Fitting a nanobody to a glycosyl transferase surface

How do you grip a protein surface where lysines and glutamates lie among oily side chains? Covering the oily groups is generally favorable, but burying a charge costs it water that a binder must replace. This is the problem posed by our target, a glycosyl transferase family 1 domain-containing protein from Bacteroidota.

The target sequence: MIVPLFSGSGIRIKIIEGMALGKAIISTAIGAEGIDYKNGENILIANTPEEFLEAVEKCSESREFCNFIGSNARKLIEEKHNLDLITQKLEKFYKMVLEN

The starting nanobody: QVKLQESGGGLVQPGGSLRLSCASSVPLSSIGTMGWYRQAPGKQRELVAGISRSGSTYYADSVKGRFTISRDDAKNTVFLQMNSLTTEDTAVYYCNANERSSRPFRDYWGQGTQVTVSS

Every structure and binding outcome here is computed, and none comes from an experiment. Each step alters the best design so far, the incumbent, and only changes that improve on it are carried forward. Residues are numbered sequentially along each chain, not by an antibody scheme; CDR1, CDR2 and CDR3 are the nanobody's binding loops.

We begin in CDR2 with arginine 53 to leucine and tyrosine 58 to alanine. The starting design has no reliable pose, so their original contacts are unknown. Is this version a better binder? No, the two are predicted to be on par. The pose remains uncertain, leaving no contacts to interpret.

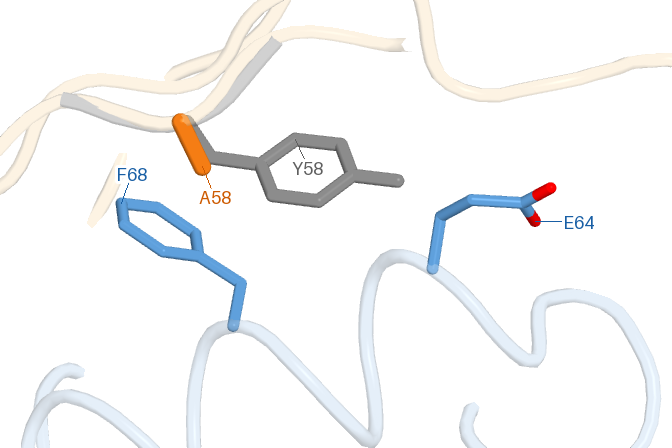
Tyrosine 58 to alanine, with the old side chain in gray, the new one in orange, and target Glu64 and Phe68 in blue. Each close-up shows one of several predicted models, with close polar atoms joined by dashes; the text goes by what most predictions agree on, which may be fewer bonds.

What happens to binding with arginine 53 to asparagine, in the same unplaced CDR2? It is predicted to improve, and the change stays. A pose emerges with Asn53 just grazing target Glu41. So light a contact explains little, though a short polar residue may be easier to accommodate here.

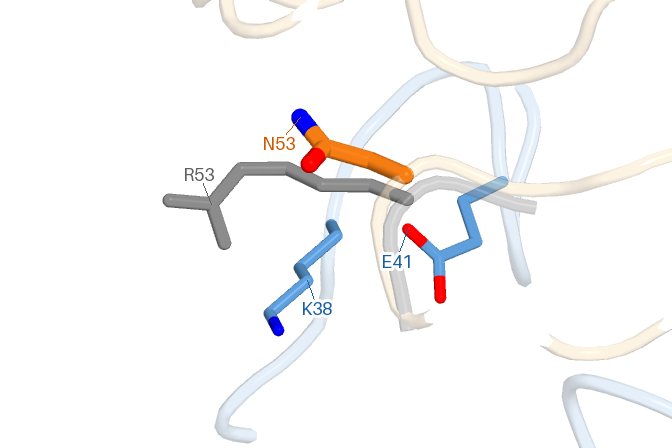
Arginine 53 to asparagine, with target Lys38 and Glu41.

In CDR1, Gly32 brushes the target loop of Asn39, Gly40 and Glu41. How does glycine 32 to alanine compare with the incumbent? It probably matches it in modelled binding. Alanine rests on target Gly40 and binder Arg100 gains a salt bridge to target Glu41, but polar bonds elsewhere disappear, perhaps cancelling the gains.

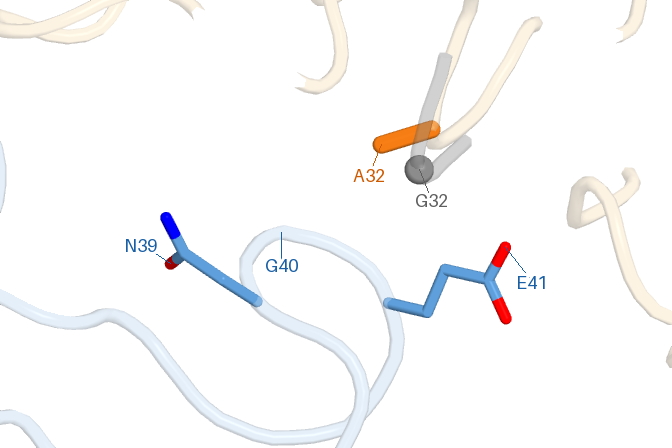
Glycine 32 to alanine, with target Asn39, Gly40 and Glu41.

Ser54 in CDR2 hydrogen bonds to target Lys38 and Glu41. Is the effect of serine 54 to lysine on affinity positive, negative or null? Negative, by prediction. The binder no longer settles into a dependable pose. Lysine removes the hydroxyl and may bring positive charge too near target Lys38.

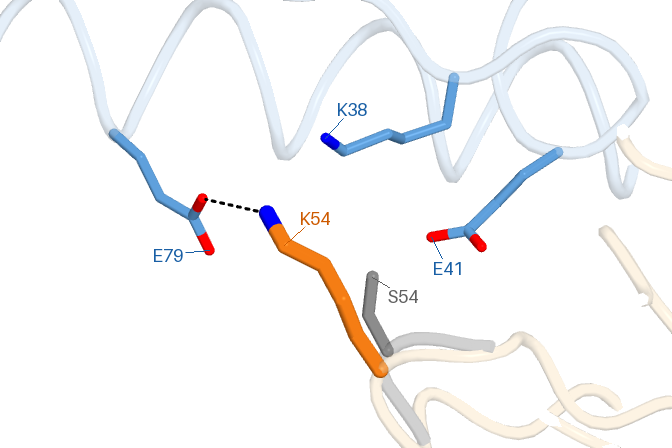
Serine 54 to lysine, with target Lys38, Glu41 and Glu79.

Pro104 in CDR3 leans on target Glu51. Does proline 104 to valine sacrifice binding strength? No, predicted strength is preserved, so the incumbent stands. Valine keeps that contact and adds a backbone hydrogen bond to target Asn39. Lost hydrogen bonds to target Glu41 and Lys58 may offset the benefit.

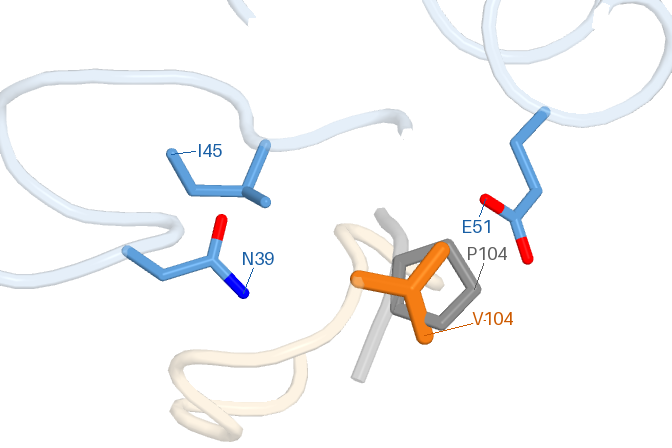
Proline 104 to valine, with target Asn39, Ile45 and Glu51.

Back where CDR1 skims target residues 39 to 41, glycine 32 to leucine: keep or toss? Toss; predicted binding is far worse. No trustworthy pose remains, suggesting that a gap able to take alanine's methyl group cannot hold a larger, branched side chain.

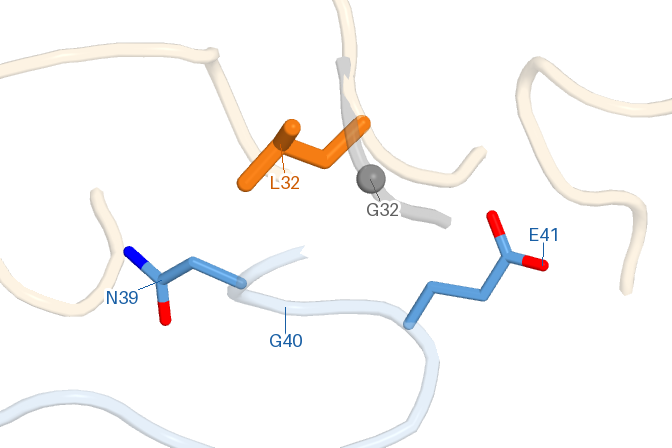
Glycine 32 to leucine, with target Asn39, Gly40 and Glu41.

Tyr58 in CDR2 lies against Glu64 and Phe68 on a target helix. Does tyrosine 58 to glutamate make a better binder? No, it is predicted to be a poorer one. The pose becomes uncertain, plausibly because an aromatic contact gives way to a negative charge beside target Glu64.

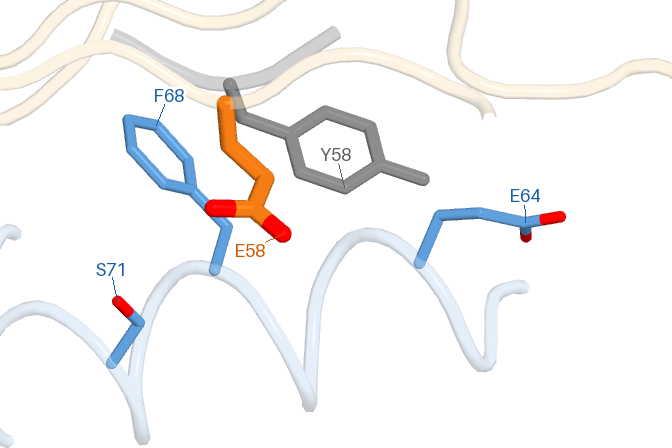
Tyrosine 58 to glutamate, with target Glu64, Phe68 and Ser71.

What happens with glycine 32 to arginine, where CDR1 lightly meets the target loop bearing Glu41? Modelled binding probably deteriorates. Arginine could in principle pair with that glutamate, but no clear pose forms. As with leucine, bulk is the likely obstacle.

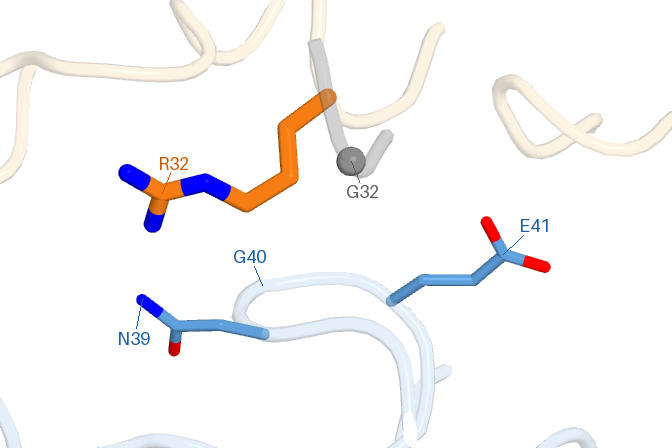
Glycine 32 to arginine, with target Asn39, Gly40 and Glu41.

How does proline 104 to glycine fare, removing the CDR3 ring that sits against target Glu51? It is predicted to outperform the incumbent, and replaces it. Glycine itself makes only glancing contacts, but binder Phe105 and Asp107 now engage target Glu54, and binder Thr33 hydrogen bonds to the backbone of target Gly40. Since valine brings no gain here, glycine's flexibility or small size may be what lets the loop settle.

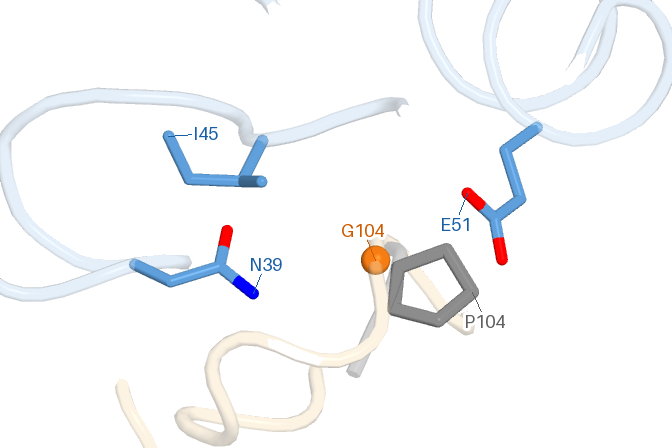
Proline 104 to glycine, with target Asn39, Ile45 and Glu51.

Asn98 in CDR3 rests on target Phe65. Is the effect of asparagine 98 to valine positive, negative or null? Positive for predicted affinity, so valine is kept. It still meets target Phe65 and also reaches Gly40 and Lys58. A nonpolar side chain probably suits that ring better than an amide, and an unfavorable approach between binder Arg100 and target Lys38 also disappears.

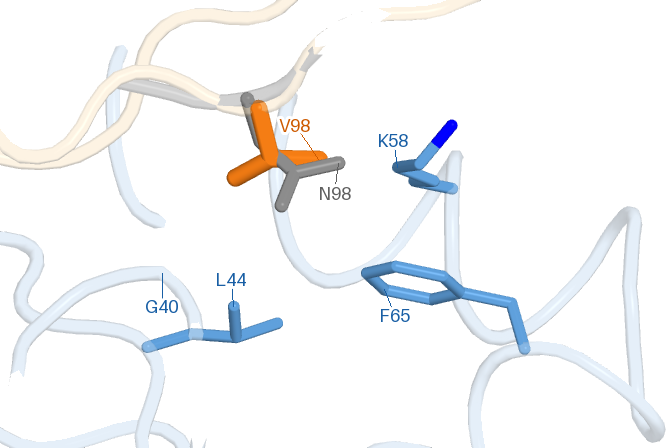
Asparagine 98 to valine, with target Gly40, Leu44, Lys58 and Phe65.

Ile51 in CDR2 only just reaches target Phe68. Does isoleucine 51 to valine cost binding strength? No, computed strength holds level, and isoleucine stays. Valine makes the same faint contact, suggesting that the extra carbon matters little, although binder Ser54 loses its backbone hydrogen bond to target Glu41.

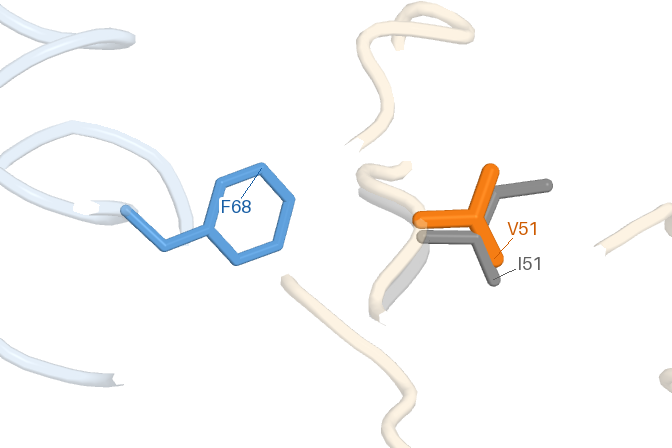
Isoleucine 51 to valine, with target Phe68.

Next door, binder Ser52 nestles against target Glu41 and hydrogen bonds to it. Serine 52 to leucine: keep or toss? Toss; predicted binding worsens sharply. Leucine touches target Glu41, Phe68 and Asn72 but cannot replace the hydroxyl's bond, and binder Ser54 and Ser56 lose theirs to target Glu41 and Lys75, respectively. Extra packing apparently cannot pay for that polar network.

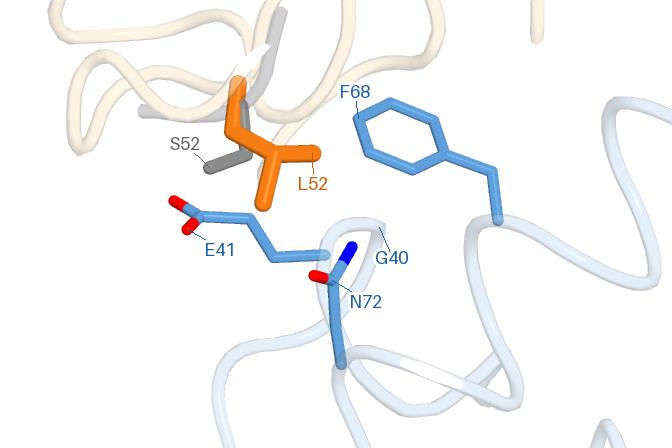
Serine 52 to leucine, with target Gly40, Glu41, Phe68 and Asn72.

Thr33 in CDR1 bonds to the backbone of target Gly40 and touches Phe68, while Ser56 in CDR2 hydrogen bonds to target Lys75. Do threonine 33 to serine and serine 56 to asparagine make a better binder? Yes, by prediction, and both carry forward. Ser33 preserves threonine's contacts, Asn56 lies against target Lys75 without the bond, and binder Leu47 and Tyr58 gain contacts with target Phe68 and Asn67. The fit may be closer, but neither change can take the credit alone.

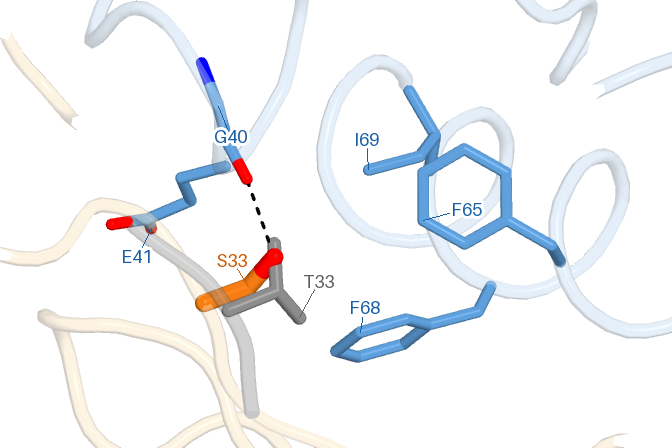
Threonine 33 to serine, with target Gly40, Glu41, Phe65, Phe68 and Ile69.

In the incumbent's CDR3, Arg100 again sits near the like charge of target Lys38, and Asp107 forms a salt bridge with target Lys58. What happens with arginine 100 to glycine and aspartate 107 to glutamate? Binding is expected to improve, and both are kept. Glu107 maintains the bridge, Gly100 grazes target Lys38 and Asn39, and binder Ser29 and Asn53 now engage that lysine. Relief of repulsion is a plausible reason, though the changes are not tested separately.

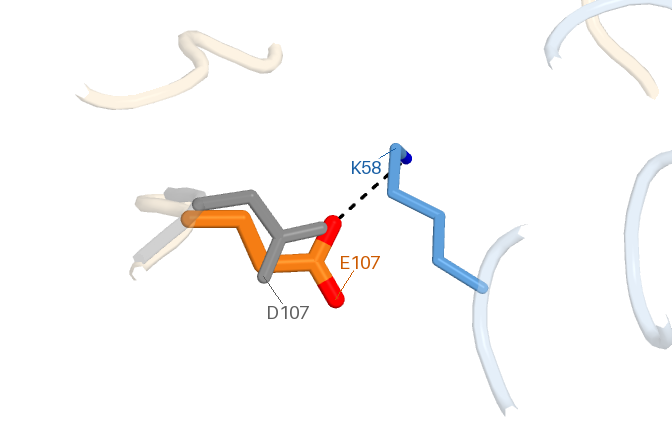
Aspartate 107 to glutamate, with target Lys58.

Binder Ser33 holds the backbone of target Gly40, and binder Tyr58 covers target Glu64 and Phe68. Is the effect of serine 33 to asparagine with tyrosine 58 to isoleucine positive, negative or null? Strongly negative, as modelled. Asn33 finds new hydrogen bonds to target Glu41 and Asn72, but Ile58 retains only target Phe68, and the bonds from binder Ser52 to target Glu41 and binder Tyr37 to target Lys58 vanish. Either change could be unsettling the interface.

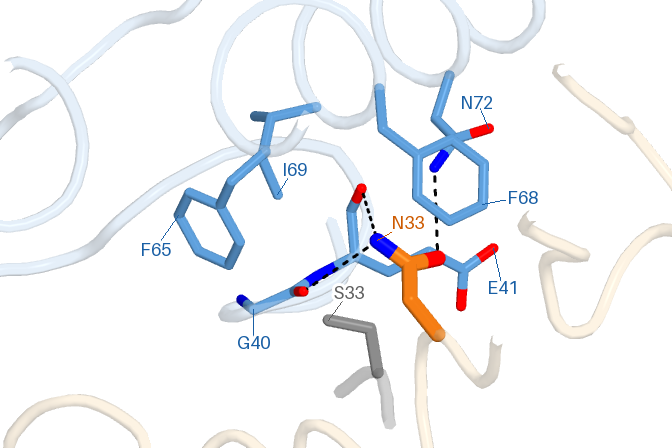
Serine 33 to asparagine, with target Gly40, Glu41, Phe65, Phe68, Ile69 and Asn72.

In CDR1, Ser29 makes a backbone hydrogen bond with target Lys38, and Gly32 still skims the same loop. Do serine 29 to glutamate and glycine 32 to tyrosine sacrifice strength? Yes, predicted strength falls greatly. Glu29 finds no stable partner, while Tyr32 presses on target Lys38, Asn39 and Glu41, and binder Ser33 loses its backbone pairing with target Gly40. Crowding at position 32 would fit the earlier steps, but the glutamate may contribute.

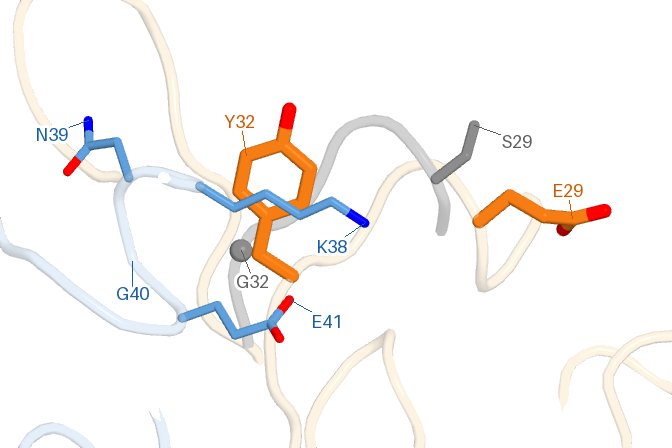
Glycine 32 to tyrosine and serine 29 to glutamate, with target Lys38, Asn39, Gly40 and Glu41.

The best design overall carries Ser33, Asn53, Asn56, Val98, Gly100, Gly104 and Glu107. It has a confidently modelled interface and is predicted to bind far better than the start.

Its sequence: QVKLQESGGGLVQPGGSLRLSCASSVPLSSIGSMGWYRQAPGKQRELVAGISNSGNTYYADSVKGRFTISRDDAKNTVFLQMNSLTTEDTAVYYCNAVEGSSRGFREYWGQGTQVTVSS

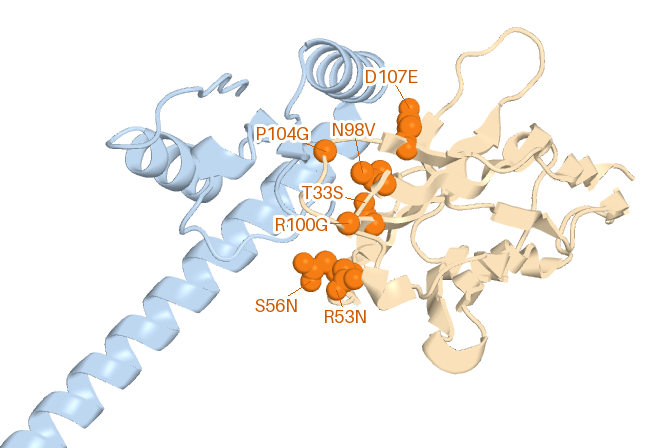
The final complex, with the target in pale blue, the binder in pale orange, and side chains that differ from the start as orange spheres.

What does this target want? Around its loop from Lys38 to Glu41, the predictions favor small residues and close hydrogen bonds: binder Ser33 holds the backbone of target Gly40, binder Ser52 and Ser54 offer hydroxyls to target Glu41, and asparagine suits position 53 between them. Against the target's Phe65 and Phe68, they favor nonpolar or aromatic cover from binder Leu47, Val98 and Tyr58.

In CDR3, they favor glycine at 104 beside Phe105, which lies across target Leu44, Glu54, Ala55 and Lys58 and pairs backbones with Ile45. An acid at binder position 107 and the hydroxyl of framework Tyr37 complement target Lys58. The predictions argue against side chains much larger than alanine at binder position 32, bulky replacements for serines 52 and 54, and, more tentatively, like charges near target Lys38 or Glu64.